Student: A phenylalanine sits on a helix of our target, a bacterial PIN-like domain-containing protein, with an aspartate right beside it. What suits such a mixed surface?

The target is: MNPKLLLVDFENVQQVDLARLDDTFEIIIFVGASQKSIPIELVTTAQKLGSRIEWQRVDAHGSNALDFFIACQLGRALEKSPHLQCIVLSKDKGFDPLLRHLIKSGLKCRRLNSLLELDPKTTTQPEEPNYKRVIEVLSKSDKKSRPRKRKTLSQHISSIFQKKLQQAEVDRIIDILFANKMISETNGAITYEF

The starting minibinder, 93 residues long, is: GETKEEKKENKKRRKELKKEGEKFYKYVEKVLEKYEGKKGWSEILALYVLAKSRFDALVKANDTSKDAVQKLEDFAYYADMLREIIEDFLARN

Co-folded model of the target and the binder:
Amino acid sequence: MNPKLLLVDFENVQQVDLARLDDTFEIIIFVGASQKSIPIELVTTAQKLGSRIEWQRVDAHGSNALDFFIACQLGRALEKSPHLQCIVLSKDKGFDPLLRHLIKSGLKCRRLNSLLELDPKTTTQPEEPNYKRVIEVLSKSDKKSRPRKRKTLSQHISSIFQKKLQQAEVDRIIDILFANKMISETNGAITYEF
Amino acid sequence: GETKEEKKENKKRRKELKKEGEKFYKYVEKVLEKYEGKKGWSEILALYVLAKSRFDALVKANDTSKDAVQKLEDFAYYADMLREIIEDFLARN
């Protein structure tokens, strides 16, 4: 179980589809002083989450007041809950220098522009960069142009890394693809599930 | 549009805000260095990194327009809030 804390910059991202969130999420929605109303659909969905959701009204006036309170929560998480996955929902890339610093300090954190970026494969996949790169490259090509045999898939993966990977690492990546059900083999041919 | 006198006032105000901000953030850096590991330190660190990164970007842009000066005024406000948090932190430690 990977507990997560979602910090919503509601002034910046107002399309908050809470239905995408499983029960590992605790949510704080930061609402600025200038926000006078909240859509009824969001309120009714939030009620279903119960104690897993908190609303924090930020009474300070100014265009960046919410950022300050979000940063406080991230600092608090680093100190008290460093294994918590912290997610900032905001299109404001101005958070990125802070998040990079906190990652170096040991906090698991990132920023999302939209809850649509919570693809289960993206949030639950191994954090291994070589595996992630293979998925990224293969996803960009049409299924018909992807390798259909293990040997040609192995050669393709090797070429992605300019043949700098050991064959054992290439084979390990393929084994992970099978284990995660991202690929399967039927009648000697590889089928892609992405 | 800005008059000649407004542009001169904006340039002067920007210089003041830059100097005050740089002095304040050097103070915060010393607090962070001296009190590393104390309860509440990580909150001050996070606030400092956020505020300082945005302040530095505004200073680097070297924009003396009314809008740019207003953005620096907004960060002077954040410096006041951060100062209060630091004062409470120091009182506890």

Tutor: That residue is the target's Phe68, and the binder meets it with its second and third helices. Every structure here, and every gain, loss or tie, is computed rather than measured. Each variant carries swaps in the binder and is compared with the baseline, the best design so far.

Student: What's the binding verdict on E43H, L45G and Y77F?

Tutor: Unfavorable: predicted binding is far weaker. In the starting binder, Glu43 forms a salt bridge with target Arg76, Leu45 rests against target His101, and Tyr77 only grazes the surface. The variant has no reliable bound structure. Losing the charge and putting flexible glycine into the second helix could both hurt, but their effects can't be separated.

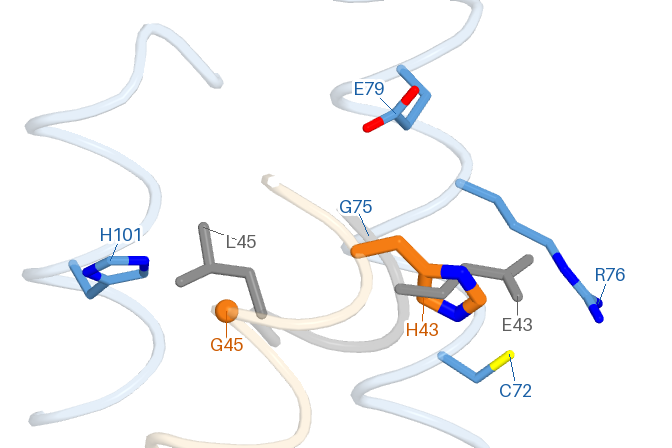
E43H and L45G near target Arg76 and His101, with old side chains gray, new ones orange and target residues blue. Throughout, dashed lines are the polar contacts of just the one model drawn; the discussion ignores those that don't recur across predictions.

Student: Does the variant with T3S, S42G, L50F and Y78L enhance binding?

Tutor: Yes, it enhances predicted binding and becomes the baseline. The binder's Phe50 meets target Asp67, Phe68 and Ala71 as leucine did, and its larger ring may fill that space better. Gly42 gives up serine's packing but keeps a backbone hydrogen bond to target Glu79, and neighboring Trp41 adds another. Leu78 loses tyrosine's hydrogen bonds while staying against target Asn64 and Phe68. Position 3 makes no lasting contact. No single swap can take the credit.

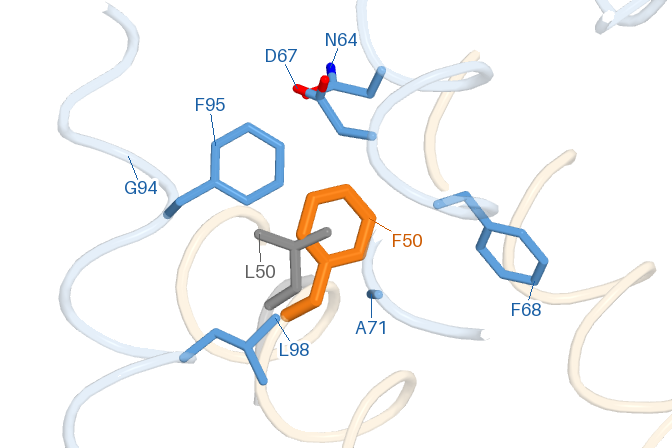
L50F among target Asp67, Phe68, Ala71 and Leu98.

Student: Does the E43D variant bind more tightly than the baseline?

Tutor: No, it is predicted to bind far less tightly. The binder's Asp43 still forms a salt bridge with target Arg76, but it is one carbon shorter, and its charge lies close to the target's negative Glu79. The bond from binder Trp41 to Glu79 disappears, as does binder Leu45's packing against target His101. I infer that reach matters here as well as charge.

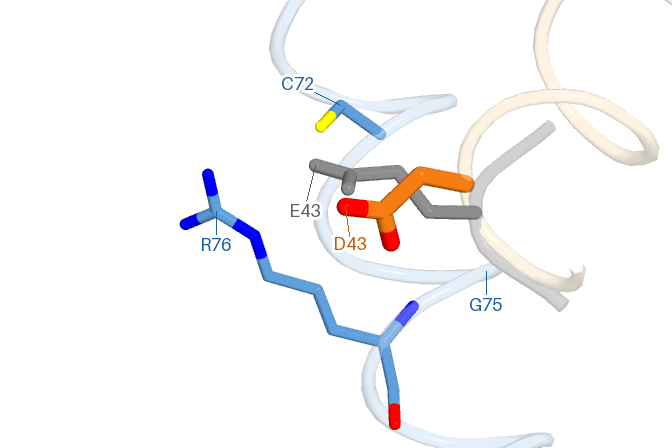
E43D beside target Cys72, Gly75 and Arg76.

Student: Do L45H, F50R, F75L and L82I make a better or a worse binder?

Tutor: A far worse one, by prediction, with no dependable placement on the target. In the baseline, Leu45 touches target His101, Phe75 touches target Asn64, and both Phe50 and Leu82 touch target Phe68. Forcing a charged arginine into Phe50's largely nonpolar spot is a plausible cause, though it isn't isolated.

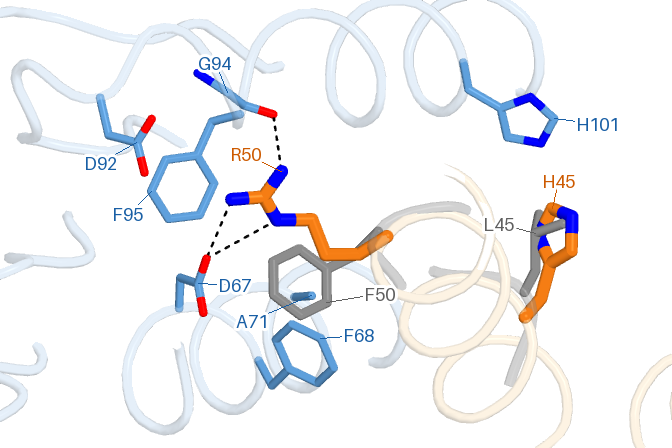
F50R and L45H with target Asp67, Phe68, Ala71 and His101.

Student: How should the variant with K18V, W41S, G42Y and S65R be ranked?

Tutor: Below the baseline in predicted binding. Binder positions 18 and 65 have no stable contact before or after. Tyr42 now leans on target Leu78 and Glu79, but binder positions 41 and 42 both lose their backbone bonds to Glu79, and Leu45 leaves target His101. Backbone amides at the start of a helix suit a carboxylate well, and a bulky ring may obstruct its approach.

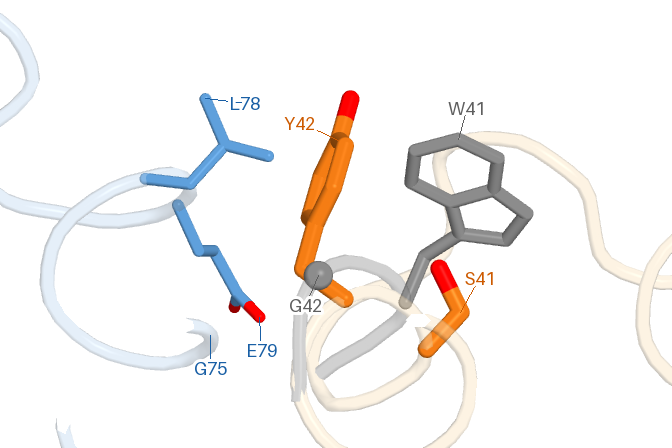
G42Y and W41S near target Gly75, Leu78 and Glu79.

Student: What's the verdict on E9A, S53H and R54N?

Tutor: Favorable: predicted binding is stronger, and all three swaps carry forward. The binder's His53 reaches target Pro97, where serine had no steady contact, and position 9 stays out of the interface. Surprisingly, Asn54 gives up all of arginine's contacts, including salt bridges to target Asp67 and Asp92. Perhaps a ring against proline is worth more than bridges that compete with water, but the contacts don't settle it.

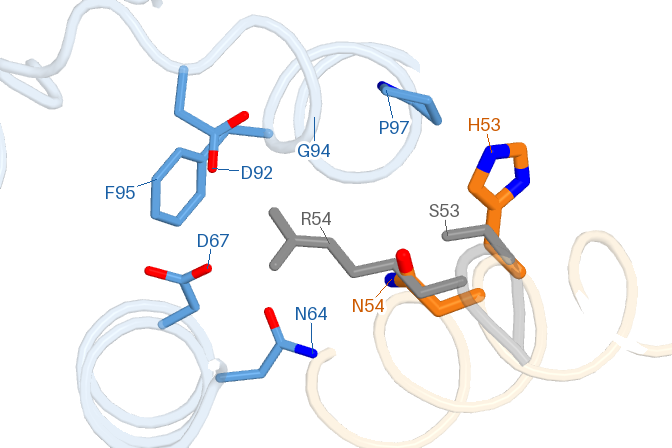
R54N and S53H with target Asp67, Asp92 and Pro97.

Student: Does W41S alone enhance binding?

Tutor: No, it reduces predicted binding. The binder's Ser41 keeps the backbone bond to target Glu79, so the local contact doesn't explain the drop. Farther along, binder Ala46 loses target Leu102, and binder Phe50 loses target Asn64 and Phe68. Tryptophan may help set the lie of the whole helix.

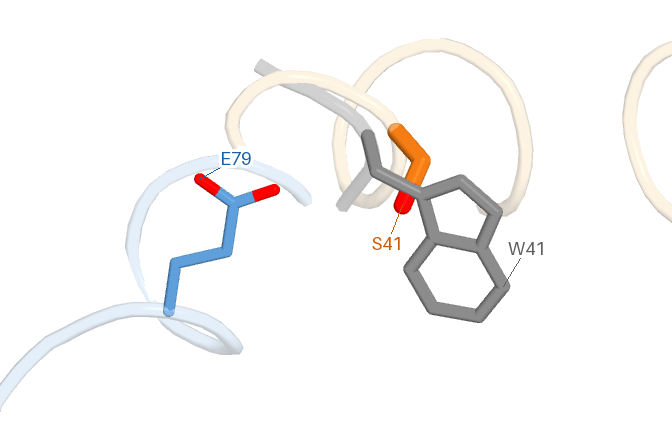
W41S beside target Glu79.

Student: With L45Y, F75I and L78P, does the binder hold on more tightly?

Tutor: No, less tightly in the prediction. Tyr45 finds target Leu102, but binder Ala46 loses it. In the third helix, Ile75 only brushes target Asn64, where phenylalanine sat firmly, and Pro78 drops leucine's contacts with target Asn64 and Phe68. Proline lacks the amide hydrogen a helix needs, so it may also distort this stretch.

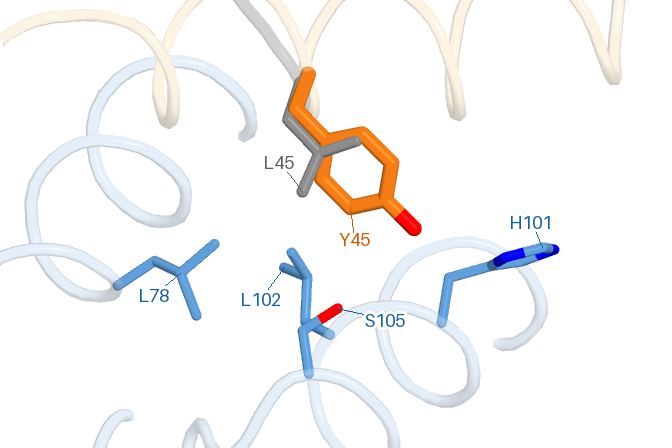
L45Y among target Leu78, His101, Leu102 and Ser105.

Student: Is the binder better or worse with G42S, D67E and L78Y?

Tutor: Neither; predicted binding is comparable, and the baseline stays. The binder's Ser42 keeps the backbone bond to target Glu79, while Glu67, like the aspartate it replaces, makes no lasting contact. Tyr78 still meets target Phe68 and adds hydrogen bonds to the target backbone at His61, Asn64 and Ala65. Losses elsewhere, including binder Ala46 against target Leu102, may offset those gains.

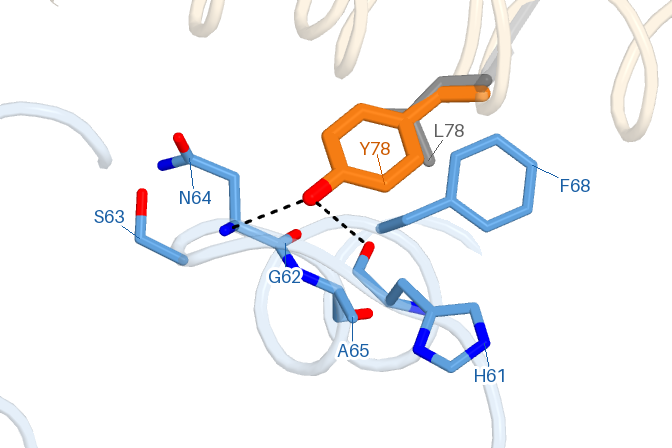
L78Y with target His61, Asn64, Ala65 and Phe68.

Student: Where does the variant with K38H, G42H, E43I and V49S rank?

Tutor: Far below the baseline in computed binding. The binder's Ile43 still touches target Arg76 but cannot form the salt bridge. His42 presses against target Leu78 and Glu79, and the backbone bonds from binder positions 41 and 42 vanish. Ser49 scarcely reaches target Leu98 and His101, which valine covered, and position 38 remains marginal. Several losses probably add up.

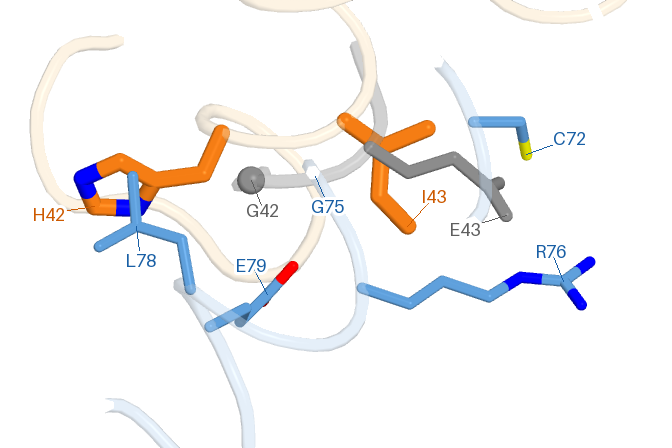
E43I and G42H near target Arg76, Leu78 and Glu79.

Student: What's the binding verdict on A51L?

Tutor: Favorable: binding is predicted to strengthen, and this becomes the baseline. The binder's Ala51 has no steady contact, whereas leucine extends from the second helix to target Phe68. Binder Leu82 eases off that ring and Phe50 leaves target Asn64, yet the balance is positive. This lone swap earns the credit, probably because a longer nonpolar side chain buries the ring better.

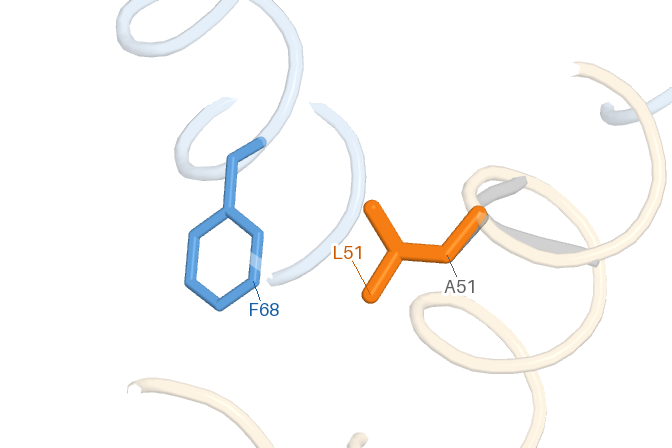
A51L beside target Phe68.

Student: Do E43M, M81F and I85V enhance binding?

Tutor: No, they reduce modelled binding. The binder's Met43 lies along target Cys72 and Arg76 as glutamate did, but without the salt bridge. Phe81 keeps target Phe68 and loses Phe69, while the shorter Val85 no longer reaches Phe68. The missing charge, the thinner packing or both could be responsible.

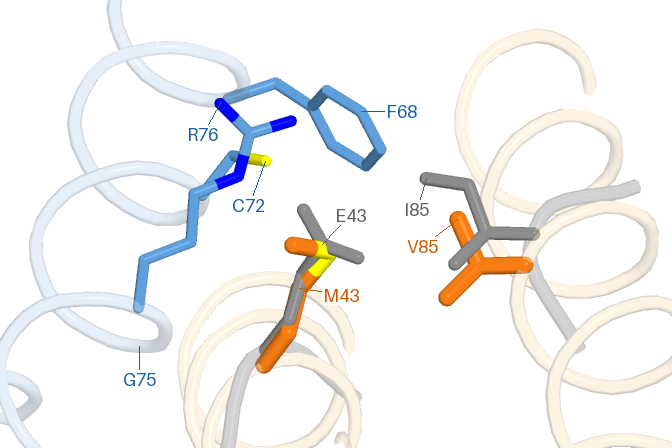
E43M and I85V with target Phe68, Cys72 and Arg76.

Student: Does the variant with E43Y, L45A, V49I and Y77N bind more tightly?

Tutor: No, it is expected to bind far less tightly, and no trustworthy complex emerges. It removes the charge that binder Glu43 offers target Arg76. It also alters Val49, which meets target Leu98 and His101, Tyr77, which meets target His61, and the peripheral Leu45. Losing glutamate fits the earlier setbacks, but the other swaps may contribute.

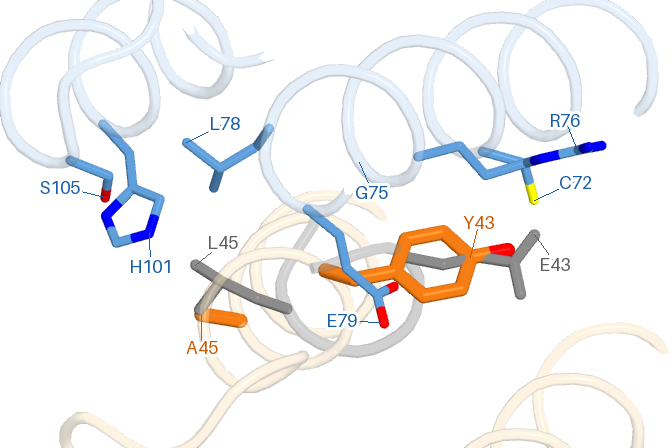
E43Y and L45A near target Arg76, Leu78 and His101.

Student: Does G42N make a better or a worse binder?

Tutor: A worse one, as predicted. The binder's Asn42 gains packing against target Leu78 and Glu79, but both it and Trp41 lose their backbone bonds to Glu79. The tyrosine and histidine variants show the same trade, while serine keeps the bonds. This isolated swap suggests that only a very small residue lets the backbone come close enough.

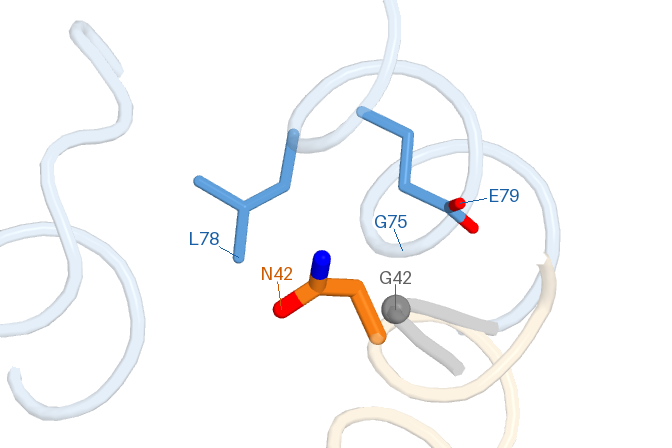
G42N with target Gly75, Leu78 and Glu79.

Student: How does F75Y rank against the baseline?

Tutor: Level with it in predicted binding, so phenylalanine stays. Either ring rests against target Asn64, and tyrosine adds a hydrogen bond to it. That bond may simply replace ones both partners would otherwise make with water.

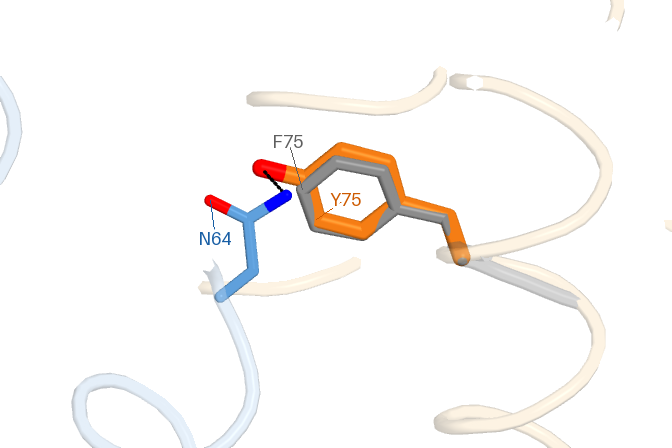
F75Y beside target Asn64.

Student: What's the verdict on K39R, F75Q and Y77R?

Tutor: Indifferent: no real change in predicted binding, and the baseline stands. Binder position 39 only skims target Glu79 either way. Gln75 loosens the contact with target Asn64, and Arg77 loses target His61. Meanwhile, binder Phe50 picks up target Asn64 and Leu98, and binder Asp74 meets target Gly62. Either these compensate, or the two replaced rings contribute little.

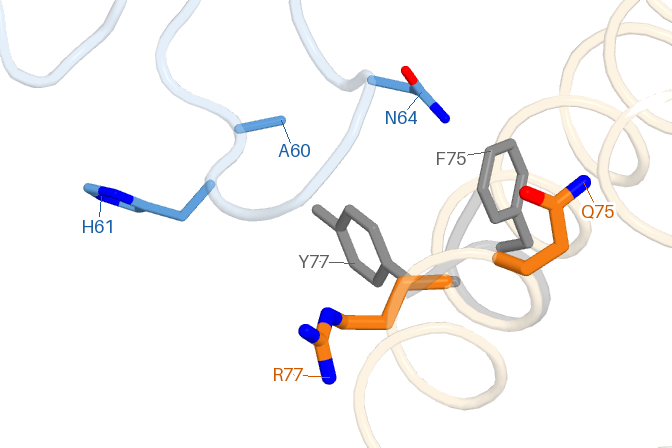
Y77R and F75Q near target Ala60, His61 and Asn64.

Student: Do A46M, L47P, F50S and L82K enhance binding?

Tutor: No, they sharply reduce predicted binding, leaving no credible docked arrangement. In the baseline, Ala46 fits against target Leu102, Leu47 and Phe50 cover target Phe68 and Ala71, and Leu82 is at the fringe. Methionine may crowd the interface, proline may kink the helix, and serine removes a broad nonpolar surface. Their shares, and lysine's, remain unknown.

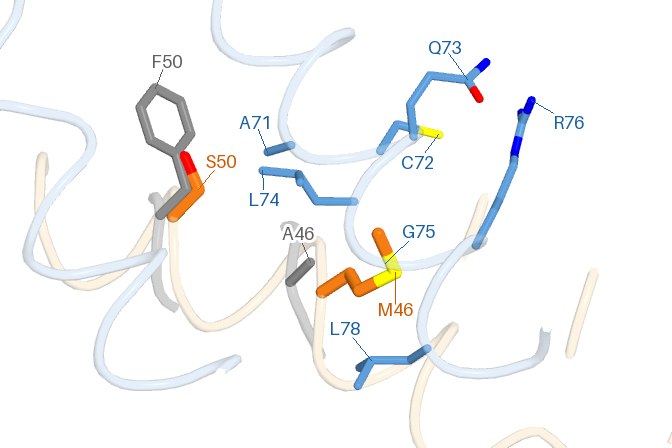
F50S and A46M, with the variant laid onto the earlier design's pose, near target Ala71, Cys72, Gly75 and Leu78.

Student: Which design comes out best overall?

Tutor: The one carrying T3S, E9A, S42G, L50F, A51L, S53H, R54N and Y78L. It is predicted to bind far better than the start, with a confidently modelled interface.

Its sequence is: GESKEEKKANKKRRKELKKEGEKFYKYVEKVLEKYEGKKGWGEILALYVFLKHNFDALVKANDTSKDAVQKLEDFAYLADMLREIIEDFLARN

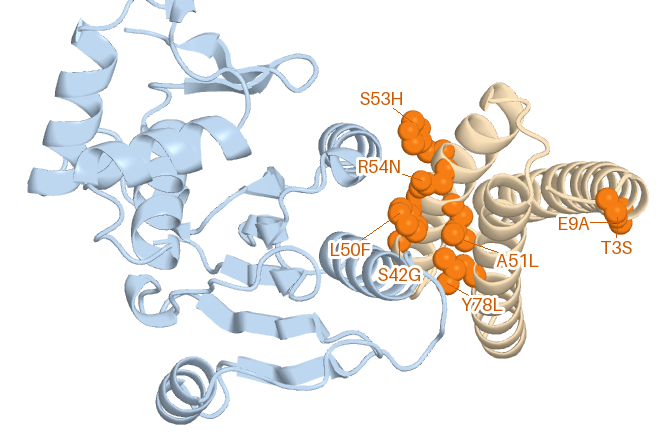
The whole final complex, with the target pale blue, the binder pale orange and side chains that differ from the start as orange spheres.

Student: So what does this target want from a binder?

Tutor: The predictions favor a nonpolar cradle around target Phe68, built from the binder's Leu47, Phe50 and Leu51 on the second helix and Leu78, Met81 and Ile85 on the third. Alongside it, binder Ala46 meets target Leu102, Val49 meets target Leu98 and His101, and His53 meets target Pro97.

They also favor a precise polar anchor. The backbone of binder Gly40, Trp41 and Gly42 bonds to target Glu79, while binder Glu43 pairs with target Arg76. That argues for tryptophan at 41, glycine or perhaps serine at 42, and glutamate at 43, where even aspartate fares badly. Binder positions 75 and 77 look more forgiving, 78 appears to accept leucine or tyrosine, and the salt bridges from 54 seem dispensable.

What the predictions discourage is anything larger than serine at 42, any of the tested replacements for Glu43 and, judging from combined swaps, charged or small polar residues at 50 or proline in either contacting helix.